# Side-chain swaps in a nanobody against a plant L18e/L15P domain protein

The target is a ribosomal protein L18e/L15P domain-containing protein from Pentapetalae, a group of flowering plants.

Target sequence, possibly a single domain: MRYVLRVFVSAKHMTAKVVEGNNGREVASASSVEHALRSAFEWGKGCDARAAASVGEVLAMRLKTEAPEVGVGGGVHLNVEKEIKKKSVDNGDKVWTVVNALRKRGIKVFVTDDHS

Starting nanobody: EVKLVESGGGLVQPGGSLRLSCAASGRTSLLIIMGWYRQTPGKQRDLVAGILPSGITNYGDSVKGRFTISRDNTKNTVYLQMNSLKPEDTAVYYCAAADIRRTGDDGFPYWGQGTQVTVSS

In silico complex, binder last:
Amino acid sequence: MRYVLRVFVSAKHMTAKVVEGNNGREVASASSVEHALRSAFEWGKGCDARAAASVGEVLAMRLKTEAPEVGVGGGVHLNVEKEIKKKSVDNGDKVWTVVNALRKRGIKVFVTDDHS
Amino acid sequence: EVKLVESGGGLVQPGGSLRLSCAASGRTSLLIIMGWYRQTPGKQRDLVAGILPSGITNYGDSVKGRFTISRDNTKNTVYLQMNSLKPEDTAVYYCAAADIRRTGDDGFPYWGQGTQVTVSS
């Protein structure tokens, strides 16, 4: 089973999801607008690098705890064309911030250029 | 599930210091966000500080530069070092925590009973 990291970035919000590659079923997600994150960090009107790092950290912990076949096991794949190159430079940097946070927490993240 | 116990409150003169501790027990392996809030009578609870396991922190504006939050992940304990205390810091201080599953539903599902901090001469 191939697991894919999807990152949705707007000016105010960010959501990172891990889905099954074959059917899009969500395995885990984390969002900057989850109530405890918003309460403790008061992101204000923006989704900045701290928000991206926090989302990545929460997602990593959820993967390791609730989906260990992904989080401890086989890891996740990032399609650079879909998740980086289709975004602005600033939003692509936030995706990399999520990837870095996942890697710091021990999640294997495989970067691919899937053109098919 | 998770129990939070605050300690370290008390009476201190203006300009003094206190260190608060919050020990988490129970099903603590899933805790991700911990923080401190404070409340004076008749007012809403205000954010004092928040922390993630990685050490990402945030502070309320009125305490920046004077208070420091820290976390010992091996003991599931969060600390608040309060320096240069002012009478305006007088409040009940509450520890709060959320586990990875409950960060999005109700804010913080776990709260301590609070510890009184009184700053007066």

The target's site is mostly helical. Ala36, Leu37, Ala40, Val58, Met61 and the loop residue Phe41 offer nonpolar surface, while Glu34, Arg50, Glu57 and Arg62 carry charge. Numbering is sequential along each chain and follows no antibody scheme.

All structures and binding effects here are computed, and none is measured.

## p.Thr57Ala/p.Thr103Leu

Predicted affinity rises over the starting design. In the nanobody's CDR3, Leu103 gives up threonine's hydrogen bonds to target Glu34 and Arg62, keeps its backbone bonds to target His35 and Ala36, and reaches target Val58. Covering that nonpolar surface may outweigh the lost bonds. In CDR2, Ala57 retains the backbone bond to target Arg50. Both swaps carry forward.

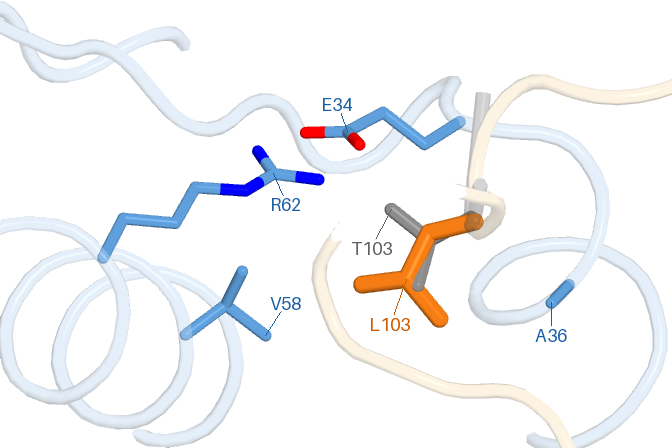
p.Thr103Leu beside target Glu34, Ala36, Val58 and Arg62, with the old side chain gray, the new one orange and target residues blue. In every panel, a dashed line is a polar contact in that particular model; a bond that most other predictions lack is treated as absent in the text.

## p.Gly50Ile/p.Ile51Glu

This variant is far less likely to bind, by the model. Ile50 rests against target Ala40, but its CDR2 neighbors Leu52 and Asn58 lose hold of target Phe41. Glu51 finds no lasting partner. Either isoleucine's bulk or the new charge may disturb the loop.

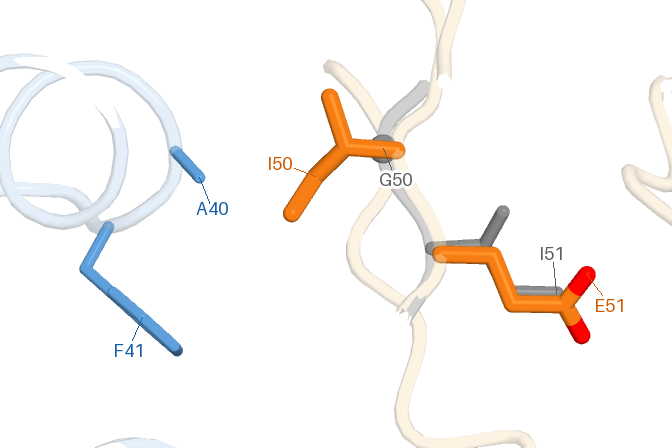
p.Gly50Ile/p.Ile51Glu near target Ala40 and Phe41.

## p.Leu31Thr/p.Ile32Arg/p.Asn58Pro

Predicted affinity falls sharply, and the nanobody cannot be placed reliably. In CDR1, arginine brings charge where Ile32 covered target Val58 and Met61. Proline cannot reproduce Asn58's hydrogen bonds to target Ala40, Phe41 and Arg50. Either change could be responsible.

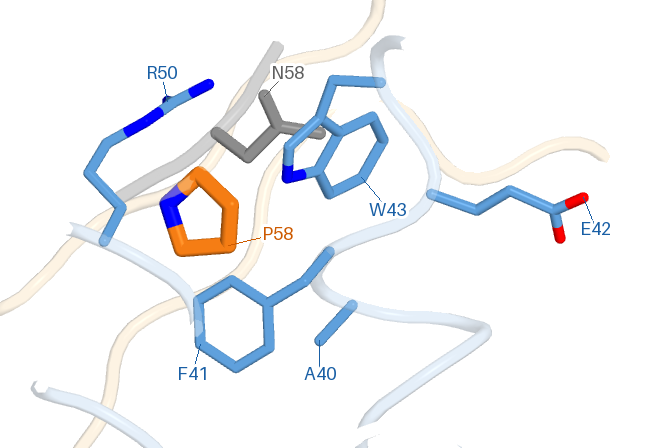
p.Asn58Pro with target Ala40, Phe41 and Arg50.

## p.Pro53Ala/p.Ile100Leu/p.Gly104Glu

The model rates binding much less likely, although Ala53 adds a backbone bond to target Glu57. In CDR3, Ile100 lay against target Met61, Arg62 and Thr65; leucine keeps only Met61 and the backbone bond to Arg62. Side-chain shape may matter here, though replacing proline and glycine also alters loop flexibility.

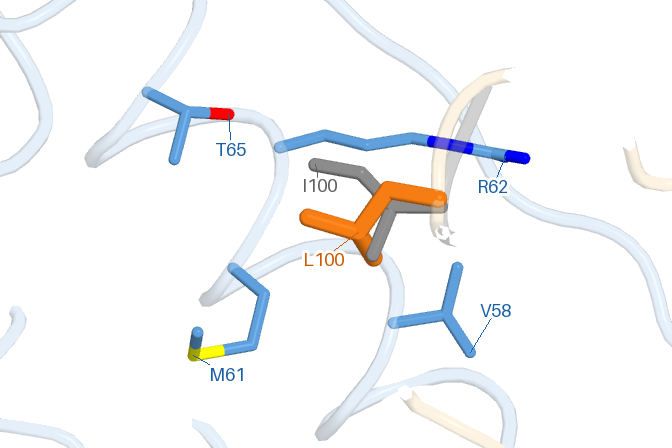
p.Ile100Leu facing target Val58, Met61, Arg62 and Thr65.

## p.Leu31Ile/p.Leu103Thr/p.Gly104Ser

Here predicted affinity falls. Nanobody positions 31 and 104 still only graze the target, while Thr103 loses leucine's packing and backbone bonds. That loss is the likeliest cause, and a new bond from nanobody Arg102 to target Ser29 does not make up for it.

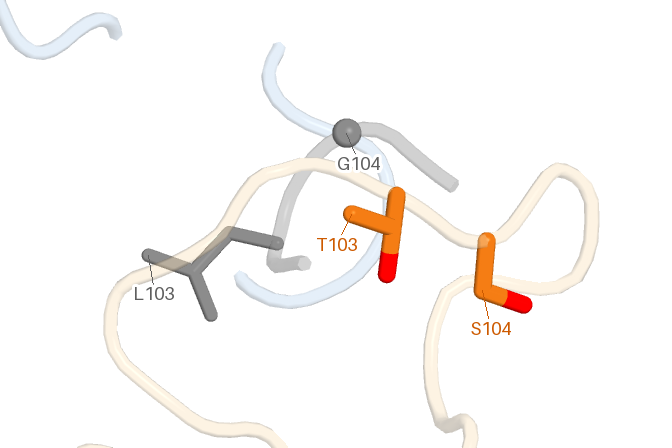
p.Leu103Thr/p.Gly104Ser, with the old binder laid onto the new pose.

## p.Ile33Asp/p.Asn58Tyr

Binding becomes far less likely, by the model, which finds no convincing complex. Aspartate puts charge where CDR1's Ile33 met nonpolar target Ala36 and Leu37. Tyrosine is probably too large to take over Asn58's hydrogen bonds.

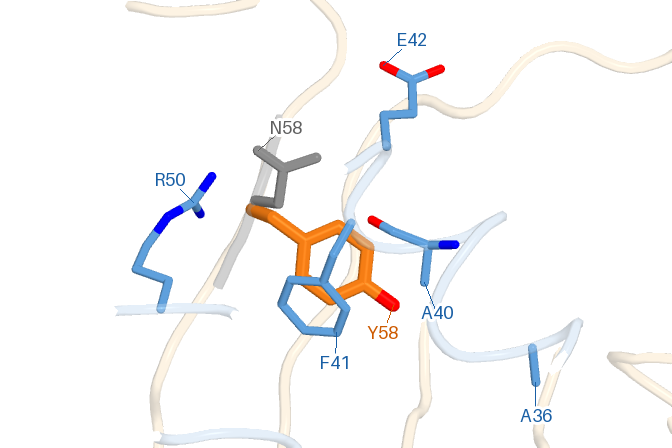
p.Asn58Tyr laid onto the earlier design's pose, near target Ala40, Phe41 and Arg50.

## p.Gly50Val/p.Ala57Ile/p.Asp105Thr

With these swaps, predicted affinity rises. Val50 sits against target Ala40 and Phe41, which glycine hardly reached, so a small nonpolar side chain plausibly fills a gap. Thr105 makes a backbone bond to target His35, and nanobody Leu103 adds contact with target Leu37. Ile57 loses the backbone bond to target Arg50. The credit cannot be divided, and all three swaps join the best design so far.

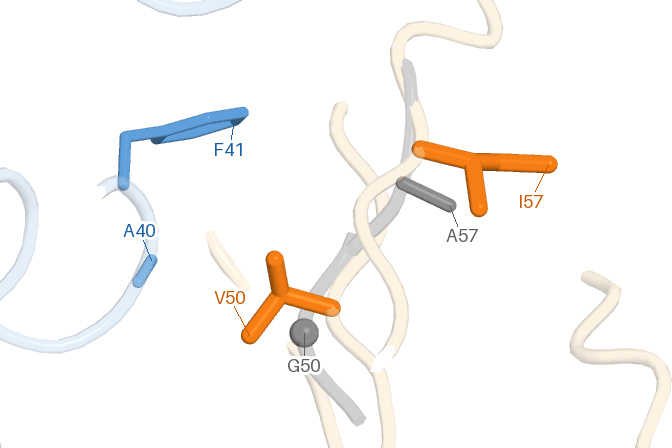
p.Gly50Val/p.Ala57Ile with target Ala40 and Phe41.

## p.Ile56Trp/p.Ile100Asp/p.Leu103Phe

Predicted affinity falls steeply, leaving no trustworthy pose. CDR2's Ile56 fitted among target Phe41, Arg50, Ala53 and Ser54, where tryptophan may lack room. Phe103 also adds bulk, and Asp100 replaces a nonpolar contact with charge.

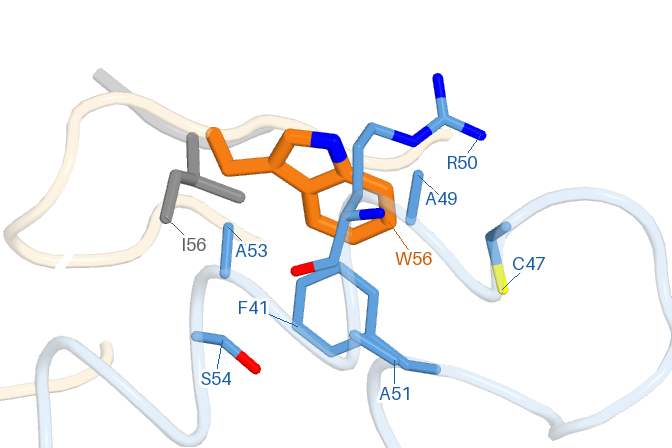
p.Ile56Trp laid onto the earlier design's pose, among target Phe41, Arg50, Ala53 and Ser54.

## p.Ser54Gly/p.Ala98Gly/p.Gly107Tyr

Predicted affinity is about unchanged. Gly54 loses serine's hydrogen bonds to target Glu57, and Gly98 gives up a marginal contact. In CDR3, Tyr107 gains a backbone bond to target Ala36 and leans on target Ser39. Gains and losses may cancel, and the swaps are not kept.

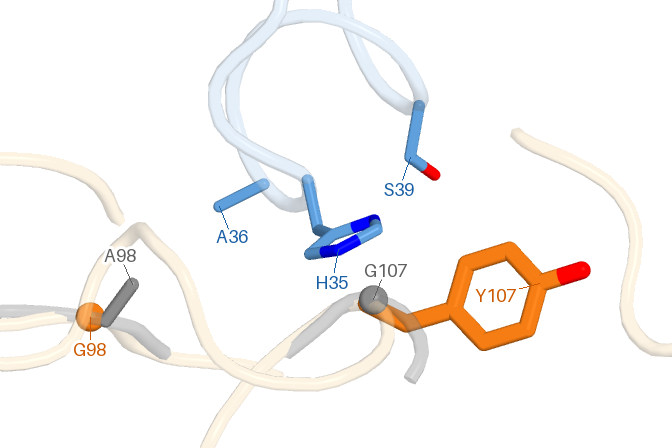
p.Ala98Gly/p.Gly107Tyr beside target His35, Ala36 and Ser39.

## p.Val50Gly/p.Asn58Asp/p.Leu103Asn

By the model, this variant is much less likely to bind. Asp58 forms a salt bridge with target Arg50, but Gly50 surrenders valine's packing and Asn103 makes no stable contact. One charge pair apparently cannot replace two nonpolar anchors.

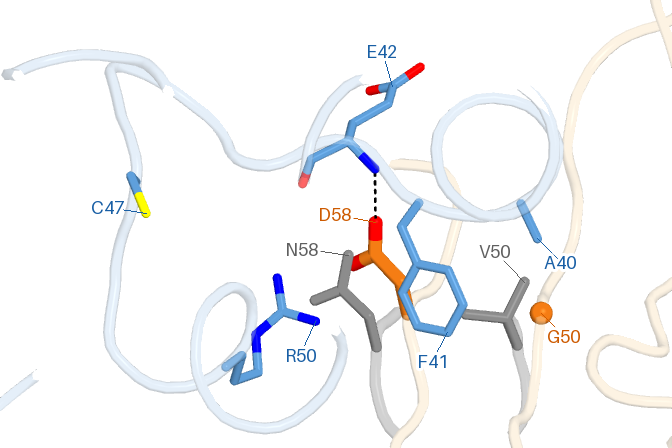
p.Val50Gly/p.Asn58Asp near target Ala40, Phe41, Glu42 and Arg50.

## p.Ile32Met/p.Ile100Tyr/p.Leu103Ile

A large fall in predicted affinity follows. Met32 keeps the same partners, Tyr100 adds hydrogen bonds to target Thr65 and Glu66, and Ile103 retains most of leucine's contacts, apart from packing against target Ala36. The contacts do not explain so large a drop.

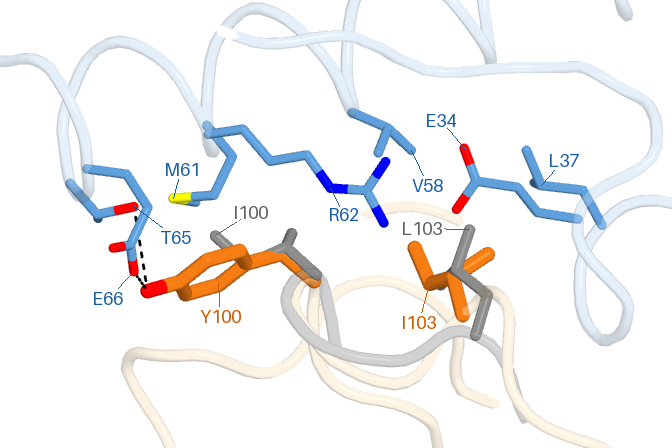
p.Ile100Tyr/p.Leu103Ile with target Leu37, Val58, Met61, Thr65 and Glu66.

## p.Ile56Ser/p.Leu103Asp/p.Gly104Ser

Modelled binding is far less likely. Ser56 merely brushes target Arg50, losing isoleucine's fit beside target Phe41. Asp103 leaves target Ala36, Leu37 and Val58 for His35. Its charge probably suits neither that nonpolar patch nor nearby target Glu34.

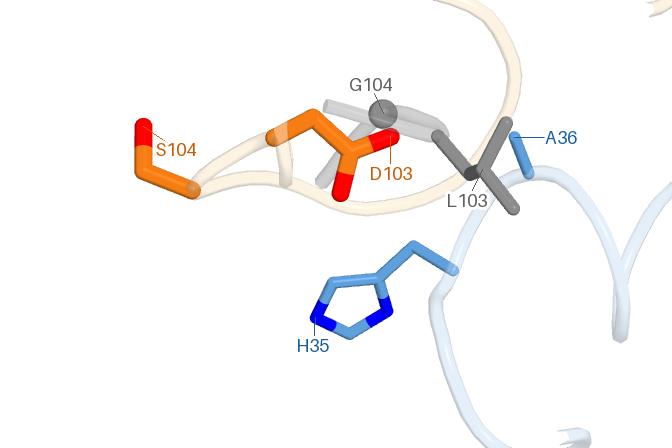
p.Leu103Asp/p.Gly104Ser near target His35, with the old binder laid onto the new pose.

## p.Ile100Val/p.Leu103Asn

Predicted affinity falls a long way. The shorter Val100 no longer packs against target Arg62 and Thr65, and polar Asn103 disengages. Nanobody Tyr37 and Val50 also lose contacts, suggesting that changes in CDR3 spread across the interface.

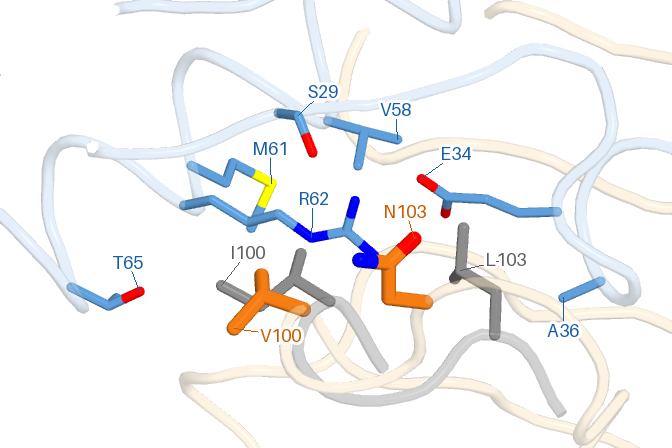
p.Ile100Val/p.Leu103Asn with target Ala36, Val58, Met61, Arg62 and Thr65.

## p.Ile57Glu/p.Thr105Ile

The model finds binding about as likely as before. Glu57 gains a backbone bond to target Arg50, while Ile105 loses one to target His35. Neither side chain appears to do much at the interface, and the best design so far stands.

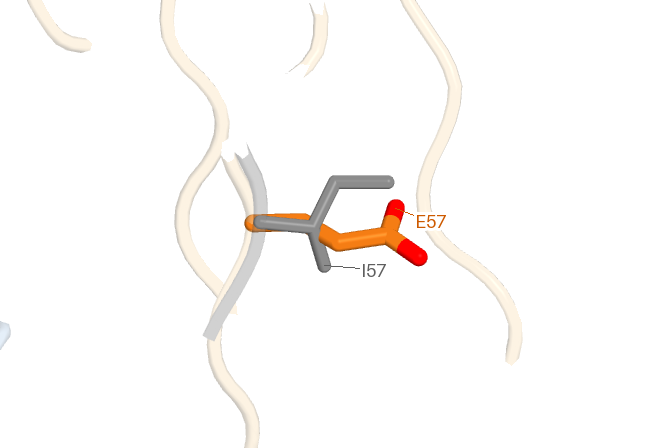
A close view of p.Ile57Glu.

## p.Leu52Asn/p.Pro53Arg

This CDR2 pair makes predicted affinity fall sharply. Asn52 still meets target Phe41 but trades packing against target Ser54 and Glu57 for a hydrogen bond to the latter. Arg53 reaches target Met61 yet sits near target Arg105. Lost packing and charge repulsion may both contribute.

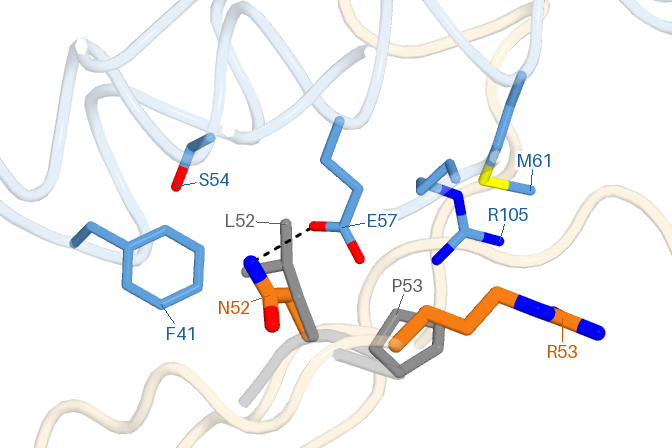
p.Leu52Asn/p.Pro53Arg among target Phe41, Ser54, Glu57, Met61 and Arg105.

## p.Ser54Thr/p.Leu103Phe

The variant is less likely to bind, by the model. Thr54 preserves the bonds to target Glu57 and adds contact with target Lys104 and Arg105. Phe103 abandons leucine's patch and rests on target His35, so a poorly fitting ring seems the likelier cause.

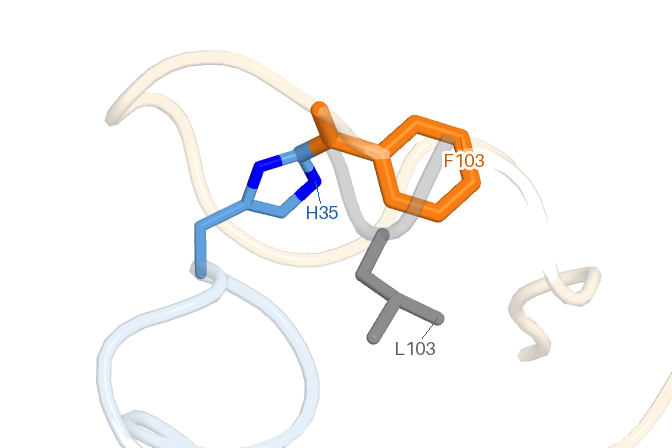
p.Leu103Phe beside target His35, with the old binder laid onto the new pose.

## p.Leu30Ser/p.Ile32Lys/p.Leu52Lys

Predicted affinity falls heavily, and no dependable complex emerges. Nanobody Leu30 was peripheral, but Ile32 covered target Val58 and Met61, and Leu52 covered target Phe41. Burying lysines there is probably costly, even with target Glu57 nearby.

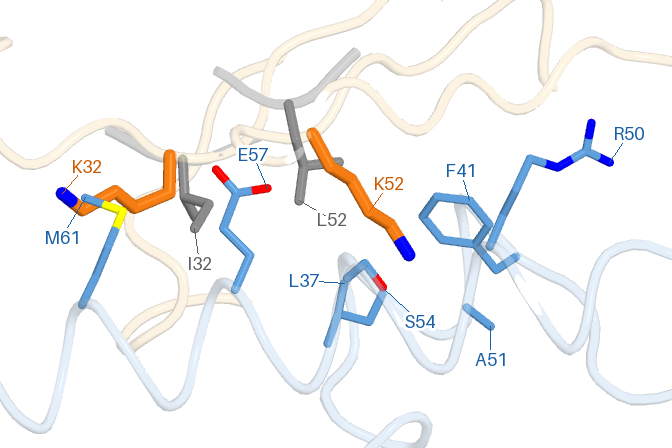
p.Ile32Lys/p.Leu52Lys laid onto the earlier design's pose, near target Phe41, Glu57 and Met61.

## The final design and what the target favors

The best design overall carries p.Gly50Val/p.Thr57Ile/p.Thr103Leu/p.Asp105Thr. Its predicted affinity is far above the starting design's, and its interface is modelled with confidence.

Final nanobody: EVKLVESGGGLVQPGGSLRLSCAASGRTSLLIIMGWYRQTPGKQRDLVAVILPSGIINYGDSVKGRFTISRDNTKNTVYLQMNSLKPEDTAVYYCAAADIRRLGTDGFPYWGQGTQVTVSS

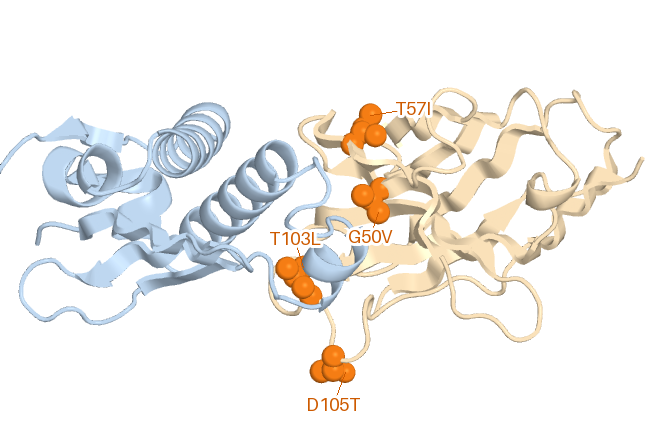
The final complex, with the target pale blue, the binder pale orange and side chains that differ from the start as orange spheres.

Every variant combines swaps, so preferences at single positions are inferences. The predictions favor aliphatic side chains of closely matched size. In CDR3, that means Leu103 against target Ala36, Leu37 and Val58, and Ile100 along target Met61, Arg62 and Thr65. In CDR2, Val50, Leu52 and Ile56 surround target Phe41, while CDR1's Ile32 covers target Val58 and Met61.

The favored design also hydrogen-bonds through Asn58 to target Ala40 and Arg50, through Ser54 to target Glu57, and through framework Tyr37 to target Ser39. Nanobody positions 57 and 105 appear tolerant, and Ser54 may be replaceable when contacts are gained elsewhere.

The predictions disfavor charged or polar residues at the nonpolar anchors, and large rings at nanobody positions 56, 58, 100 and 103. Even close relatives of Ile100 and Leu103 appear only in variants with lower predicted affinity, and an added hydrogen bond or salt bridge is no assurance of a gain.